Editing a nanobody against a cyclophilin-like protein

The target is a cyclophilin-like domain-containing protein from Sphingomonadaceae.

Target sequence: MMTVEIVSGSRSWTVQMNDGPAARDFLAQLPLTLILKDYGGNEKIADLPHPLTRESAPEAVTPQAGDVAFYAPWGNLAIFYRDGHHSPGLIRLGQLRGDAAKFAGTEPLSVTIRRAERSE

Starting nanobody, numbered sequentially along the chain: EVQLVESGGGLVQAGGSLRLSCAASGFDVSKSFNTWYRQAPGKEREWVAAILINGLTDYADSVKGRFTISRDNSKNTVYLQMNSLKPEDTAVYYCNVMLPREYYDVDEYWGQGTQVTVSS

Predicted structure:
Amino acid sequence: MMTVEIVSGSRSWTVQMNDGPAARDFLAQLPLTLILKDYGGNEKIADLPHPLTRESAPEAVTPQAGDVAFYAPWGNLAIFYRDGHHSPGLIRLGQLRGDAAKFAGTEPLSVTIRRAERSE
Amino acid sequence: EVQLVESGGGLVQAGGSLRLSCAASGFDVSKSFNTWYRQAPGKEREWVAAILINGLTDYADSVKGRFTISRDNSKNTVYLQMNSLKPEDTAVYYCNVMLPREYYDVDEYWGQGTQVTVSS
Repeated sequence: MMTVEIVSGSRSWTVQMNDGPAARDFLAQLPLTLILKDYGGNEKIADLPHPLTRESAPEAVTPQAGDVAFYAPWGNLAIFYRDGHHSPGLIRLGQLRGDAAKFAGTEPLSVTIRRAERSE
Repeated sequence: EVQLVESGGGLVQAGGSLRLSCAASGFDVSKSFNTWYRQAPGKEREWVAAILINGLTDYADSVKGRFTISRDNSKNTVYLQMNSLKPEDTAVYYCNVMLPREYYDVDEYWGQGTQVTVSS
């Protein structure tokens, strides 16, 4: 199971990544430091330095709270803390574990995103 | 009114080059998400290349290093430069545009297609 951590100060979130080509492209760009900005009261967004492949991507996705996605037209990561609308060009990458409402709020979040370490 | 007119297809020997054009009217290509797809007879349509609204580009693995997508804003045209062509590249090539009315609210348009035939 591939997982990613999102860290902001003492706060952290775990993302369960799916196995799709776009998710693999995303993992290949990590670690990343981003400023997540609120958009529309239902998600946080930040531009990615490199786009993710549309190989095998669905035409559109209707995002749900907890979804971590890539929006191809603008090249941004999107983390949904509330349900969004049917969106052509949106590609789901994974799901937040736990309560997505932790991302709610109007203030930008400075985060580091990295692959989760495998401890033995 | 939005229109997309593809041109530049034709018959070419393996190893050759072609440049496809997608001339747009009714919108500004610099503000749109532009994609090339292709479809060989009896096969499903396949994503080939994209240029994002922010100008970043991406390519399917099968064409990386051989194909280049670009925009010429002065001519309102998207190009697909295809080098080192192989018989496997034989297909009808379609220009696709997603034009945002709002960030996640896009209109999608397709060209009529242009035939590319690569002989061995």

All structures and effects described here come from computation, and none from experiment.

The first step is I53V/L56D, in the binder's CDR2, and its predicted outcome is a large loss of binding. In the parent, meaning the best design so far, I53 lies against target P73 and W74 and makes a backbone-to-backbone hydrogen bond with P73, while L56 rests on target P51. The variant cannot be placed reliably on the target. Trimming one hydrophobic side chain and charging another may weaken both patches, so the parent stays.

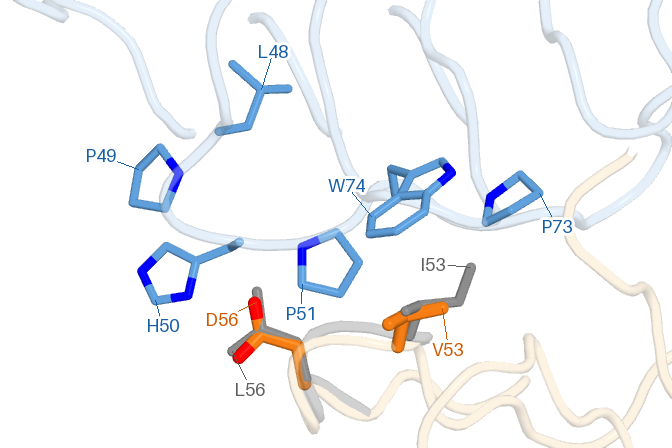
I53V/L56D laid onto the parent's pose, with old side chains in gray, new ones in orange, and target residues, including P51, P73 and W74, in blue. Each close-up shows one of several predicted models, with close polar atoms joined by dashes; a bond that most other predictions lack is treated as absent in the text.

Once L56R is in place, the binder is expected to hold the target more loosely. Arginine reaches the backbone of target P49 with a hydrogen bond but gives up leucine's packing on P51. A hydrogen bond at a protein surface competes with water, and here it seems worth less than covering a proline ring. L56 stays.

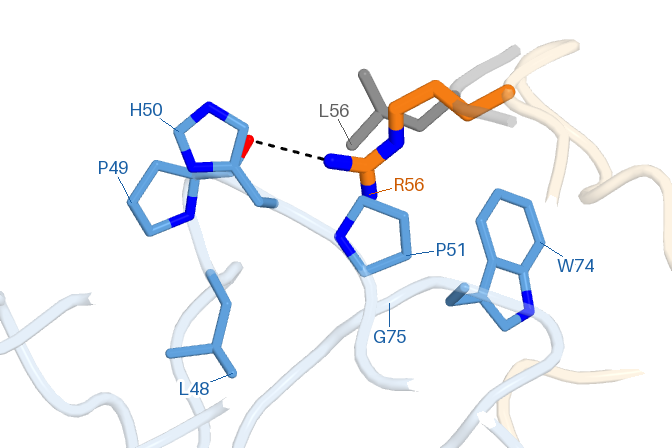
L56R beside target P49, H50 and P51.

Against the parent, I53F/Y103M is predicted to make a far poorer binder. Y103, in CDR3, touches target Y39, I45, W74 and N76, hydrogen-bonds to N76, and makes backbone hydrogen bonds with Y71 and W74. Methionine lacks its ring and hydroxyl, and phenylalanine may crowd position 53. No dependable complex emerges to separate these explanations, and neither edit is kept.

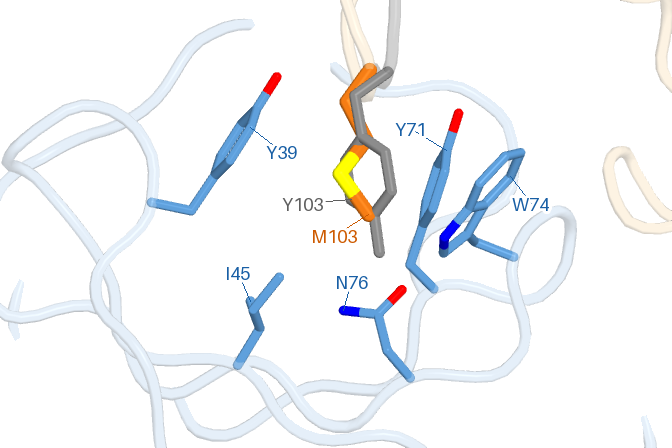
Y103M among target Y39, I45, Y71, W74 and N76.

The F33L/D58P/P100V/Y103H variant is one to drop, with much weaker predicted binding and no trustworthy placement. In the parent, F33 of CDR1 covers target R54, A72 and P73, D58 hydrogen-bonds to the backbone of target T53, and P100 grazes target W74. With Y103 replaced too, all three binding loops change at once, so no single edit can be blamed.

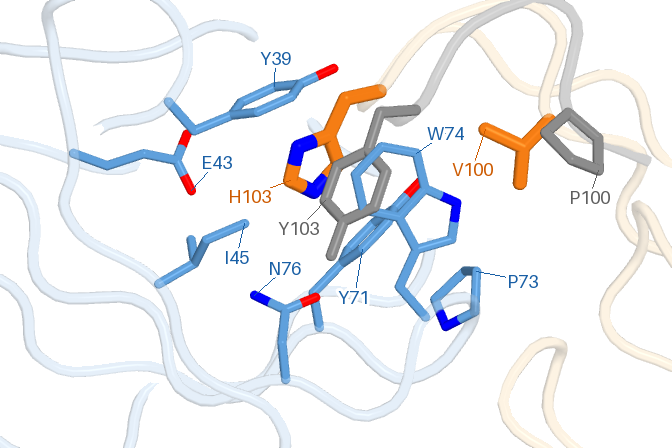
Y103H and P100V near target Y39, Y71, P73 and W74.

When Y103E is modeled, the complex is strongly destabilized and has no well-defined arrangement. This time one edit carries the result. Glutamate removes a broad packing surface and brings negative charge to a largely aromatic and aliphatic patch near target E43. Lost packing and an unwelcome charge are both plausible causes, and the parent is retained.

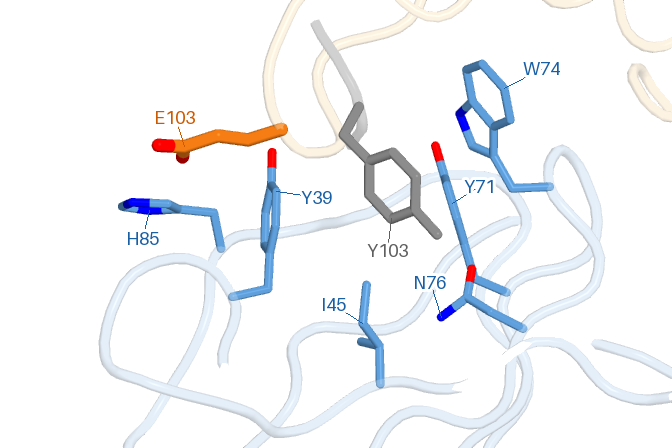
Y103E laid onto the parent's pose, with target Y39, I45, Y71, W74 and N76.

K31D/L56G/M98L/Y103R, when placed in the parent, shifts predicted binding sharply for the worse. Binder K31 has no steady partner to lose, but glycine removes the side chain that covers target P51. The other edits alter M98, which sits on target P88 and G89, and the well-connected Y103. The variant's position is too uncertain to reveal which change matters, and the set is discarded.

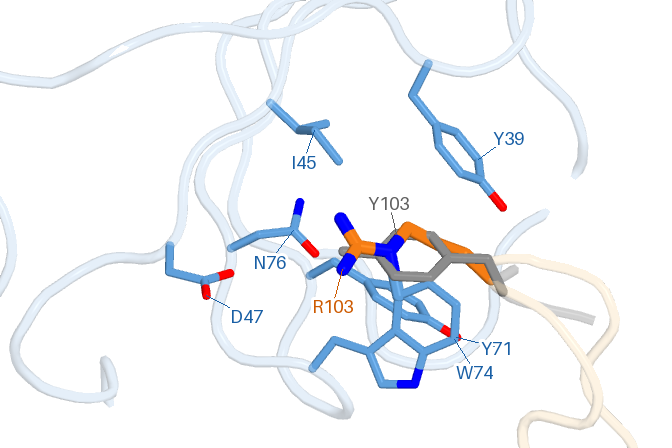
Y103R with target Y39, I45, Y71, W74 and N76.

The computed outcome of L56Y/Y104L is a large loss of binding. Binder Y56 still touches target P51 and adds H50. Leucine at 104 meets target Y71 and S87 but lacks the tyrosine's packing on Y39 and E43 and its hydrogen bond to E43. Elsewhere, binder I53 lets go of target P73, and new hydrogen bonds from binder D58 and Y103 do not compensate. The interface appears to shift well beyond the edited sites, and neither edit is kept.

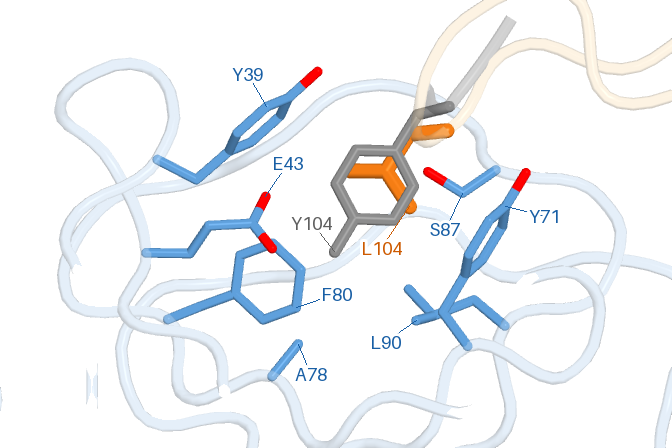
Y104L near target Y39, E43, Y71 and S87.

Once M98Y/Y103R is in place, the binder is expected to hold the target more tightly, and this variant becomes the parent. Y98 keeps contact with target P88, though not G89. R103 lies along target Y39, I45, Y71 and W74, retaining the hydrogen bonds with Y71 and N76. Arginine's long chain and flat, positive tip plausibly suit these aromatic rings, although the credit belongs to the pair. Y103R also appeared in a rejected set, so a poor combination need not condemn each member.

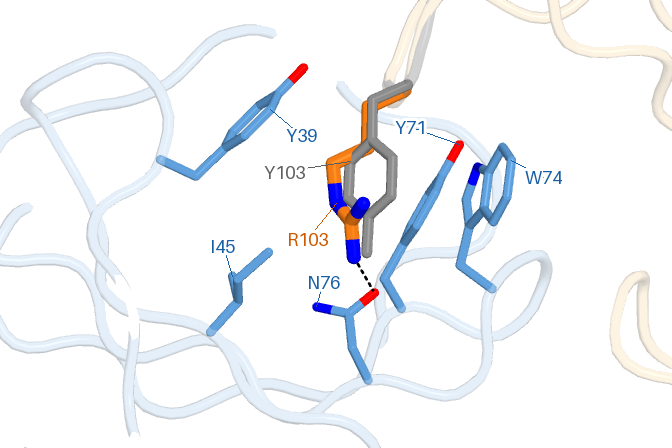
Y103R among target Y39, I45, Y71, W74 and N76.

Against the new parent, L56I/Y98M/R103T/E108Y is predicted to bind far more weakly. I56 still meets target P51, M98 regains target G89, and Y108 replaces a like-charge pairing with target E59 by a hydrogen bond and packing. T103, however, keeps only target Y39 from arginine's network. Its short reach is a likely cause, and the whole set is dropped.

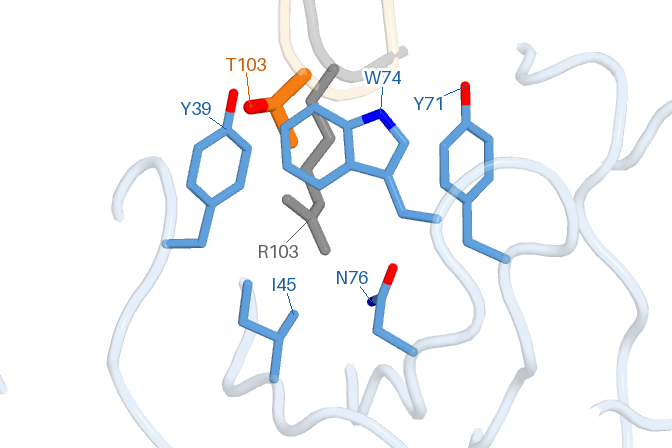
R103T with target Y39, I45, Y71, W74 and N76.

The F33E/L52I/D58G/Y98H variant is also discarded, since its computed binding is much worse and it settles into no clear complex. The parent's side chains at these sites cover target P51, R54, A72, P73 and P88. Glutamate at 33 might look like a partner for target R54, but it sacrifices a ring that also covers nonpolar neighbors. That is only one possible cause among these edits.

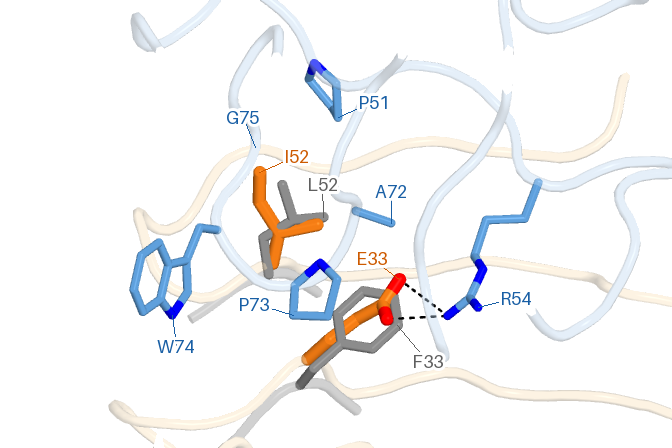
F33E and L52I near target P51, R54, A72 and P73.

When D58S is modeled, the stability of the complex is about the same. Serine keeps contact with target P51 and removes a negative charge near target D25, but loses the hydrogen bond to the T53 backbone. The two effects may roughly cancel, and the parent is unchanged.

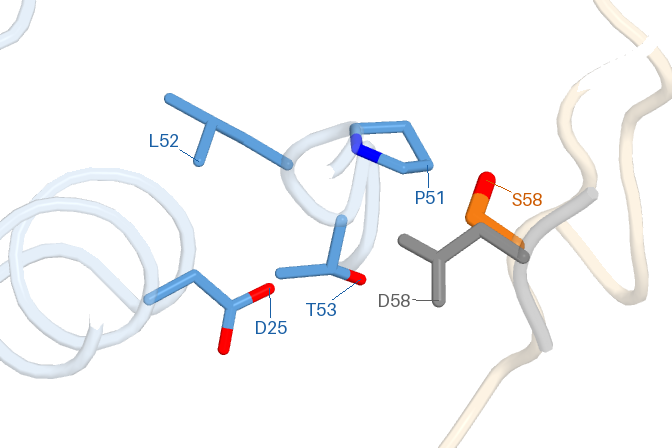
D58S beside target D25, P51 and T53.

N54M/L56M, when placed in the parent, moves predicted binding far in the unfavorable direction. Binder N54 only brushes target W74, and methionine at 56 would preserve hydrophobic character beside target P51. The parent's contacts do not explain so large a loss, and the variant gives no reliable structure to inspect. Both edits are left behind.

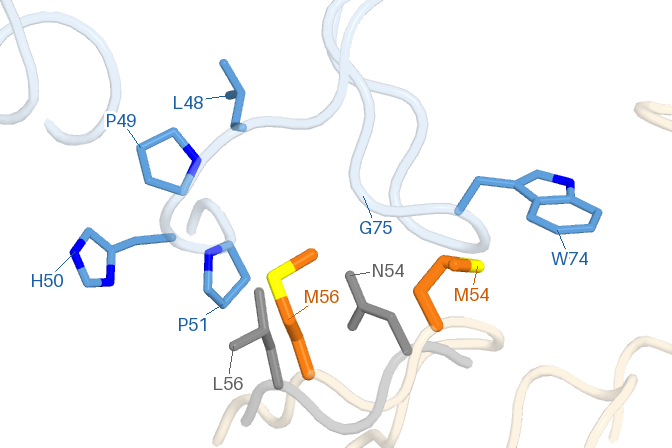
L56M and N54M near target P51, W74 and G75.

For Y104I, the predicted outcome is a large loss of binding, with no credible placement on the target. The parent's tyrosine contacts target Y39, E43, Y71 and S87 and hydrogen-bonds to E43. Together with the earlier variant containing Y104L, this single edit suggests that hydrophobicity is not enough here. The ring, the hydroxyl or both seem to matter, and Y104 stays.

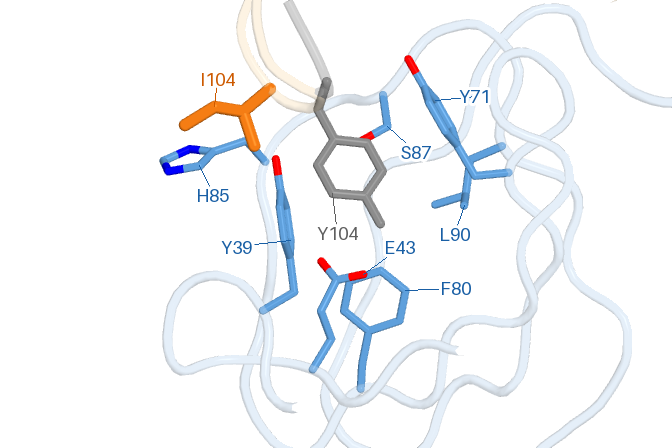
Y104I among target Y39, E43, Y71 and S87.

With F33Y/I53L/D58T/Y98L in place, the binder is expected to hold the target more loosely. Y33 and L98 preserve their predecessors' contacts. L53, though, loses target W74 and the backbone hydrogen bond with P73, while T58 loses the bond to target T53. The unedited R103 also loses its backbone bond with target Y71. Conservative swaps can apparently disturb backbone alignment, and the parent stands.

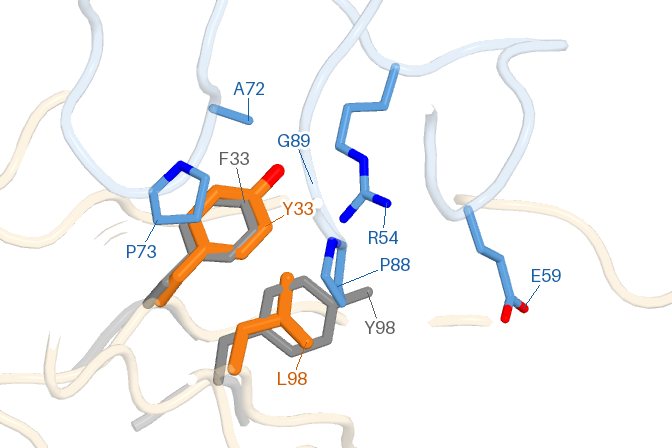
F33Y and Y98L with target R54, A72, P73 and P88.

Against the parent, P100V is predicted to make a better binder, and it is carried forward. Proline at this CDR3 position touches target W74, whereas valine covers both P73 and W74. Other contacts adjust: binder Y104 trades target Y39 for H85, and hydrogen bonds from binder Y37 to target R54 and from binder R103 to target N76 disappear. The wider nonpolar contact, perhaps helped by a less constrained backbone, seems to outweigh those losses.

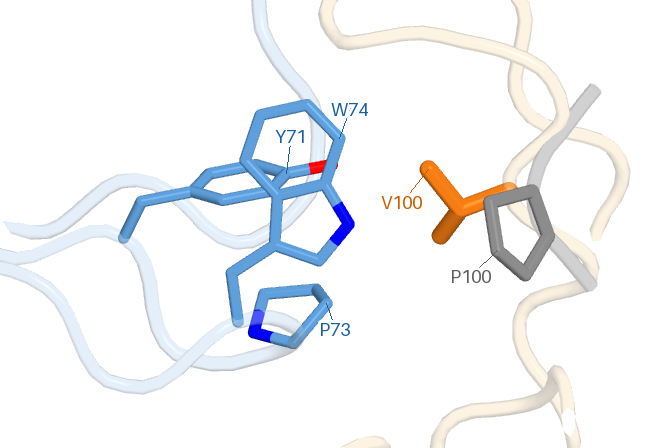
P100V beside target Y71, P73 and W74.

The F33Y variant brings no clear gain or loss in predicted binding. Tyrosine covers target R54, A72 and P73 as phenylalanine does, and its hydroxyl makes no hydrogen bond to the target. Binder Y98 picks up target P73 and binder R103 gains a backbone hydrogen bond with target Y39, without evident benefit. The parent stays as it is.

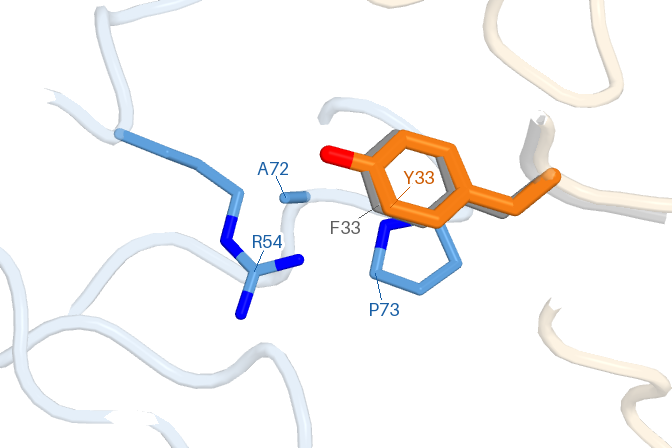
F33Y against target R54, A72 and P73.

When F33Y/D58S/Y59R/E102D is modeled, the complex is stabilized, and the variant becomes the parent. Y33 now hydrogen-bonds to target R54, and S58 removes the charge near target D25. R59 only skims target T53, while D102 hydrogen-bonds to target Y39, where glutamate had merely grazed W74. Binder D61 also gains a backbone hydrogen bond with target E55, as binder V106 leaves target P88. F33Y and D58S were each neutral alone, so the gain may come from the other edits or from the combination.

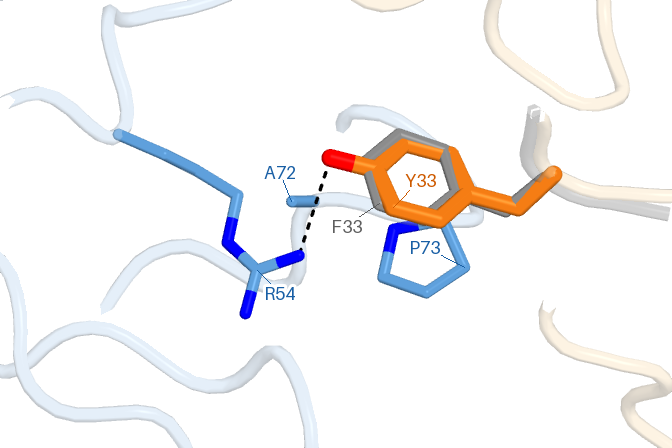
F33Y with target R54, A72 and P73.

Y33D/L52Y/R59F/Y98D, when placed in this parent, shifts predicted binding strongly for the worse and leaves no convincing complex. The parent's Y33 and Y98 both hydrogen-bond to target R54 and lie against P73, while its L52 fits against target P51 and A72. The aspartates offer charge complementarity to R54 but remove both rings, and tyrosine may be too bulky at 52. These causes cannot be separated, and the set is dropped.

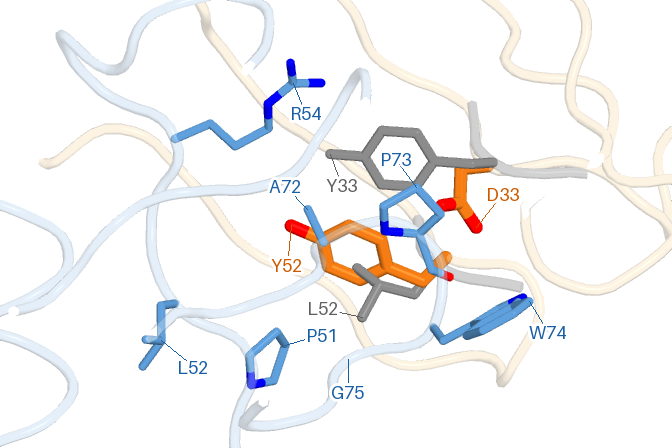
L52Y and Y33D laid onto the parent's pose, with target P51, R54, A72 and P73.

The best design overall carries F33Y/D58S/Y59R/M98Y/P100V/E102D/Y103R. It is predicted to bind far better than the starting nanobody, and its interface is modeled with confidence.

Final sequence: EVQLVESGGGLVQAGGSLRLSCAASGFDVSKSYNTWYRQAPGKEREWVAAILINGLTSRADSVKGRFTISRDNSKNTVYLQMNSLKPEDTAVYYCNVYLVRDRYDVDEYWGQGTQVTVSS

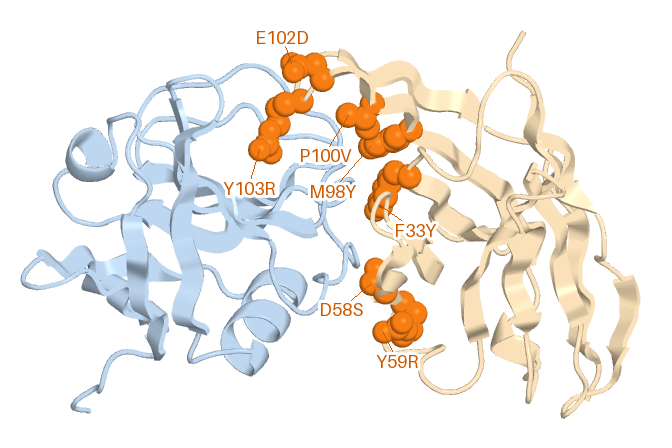
The whole final complex, with the target in pale blue, the binder in pale orange and the side chains that differ from the start as orange spheres.

The predictions favor a binder that covers this target's prolines and aromatic rings. Around target P73 and W74, that means isoleucine at binder position 53, with its backbone hydrogen bond intact, and valine at 100. Leucines at 52 and 56 cover target P51. Position 33 accepts phenylalanine or tyrosine, and in the best design the tyrosines at 33 and 98 combine proline packing with hydrogen bonds to target R54. Position 58 tolerates either aspartate or serine.

In CDR3, the favored designs have a long side chain with a flat end at 103 and tyrosine at 104. In the final model, binder R103 lies against target Y39, Y71 and W74 and forms a salt bridge with E43, while the neighboring binder D102 hydrogen-bonds to target Y39. Binder Y104 has changed partners, hydrogen-bonding to target N42 and resting on G84, H85 and S87.

The clearest things to avoid, each predicted to weaken binding on its own, are arginine at 56, glutamate at 103 and isoleucine at 104. Combined edits also argue, less firmly, against replacing I53, shortening the side chain at 103, or putting acidic residues in place of the rings at 33 and 98. Overall, the predictions favor polar contacts that are added while the nonpolar packing is preserved.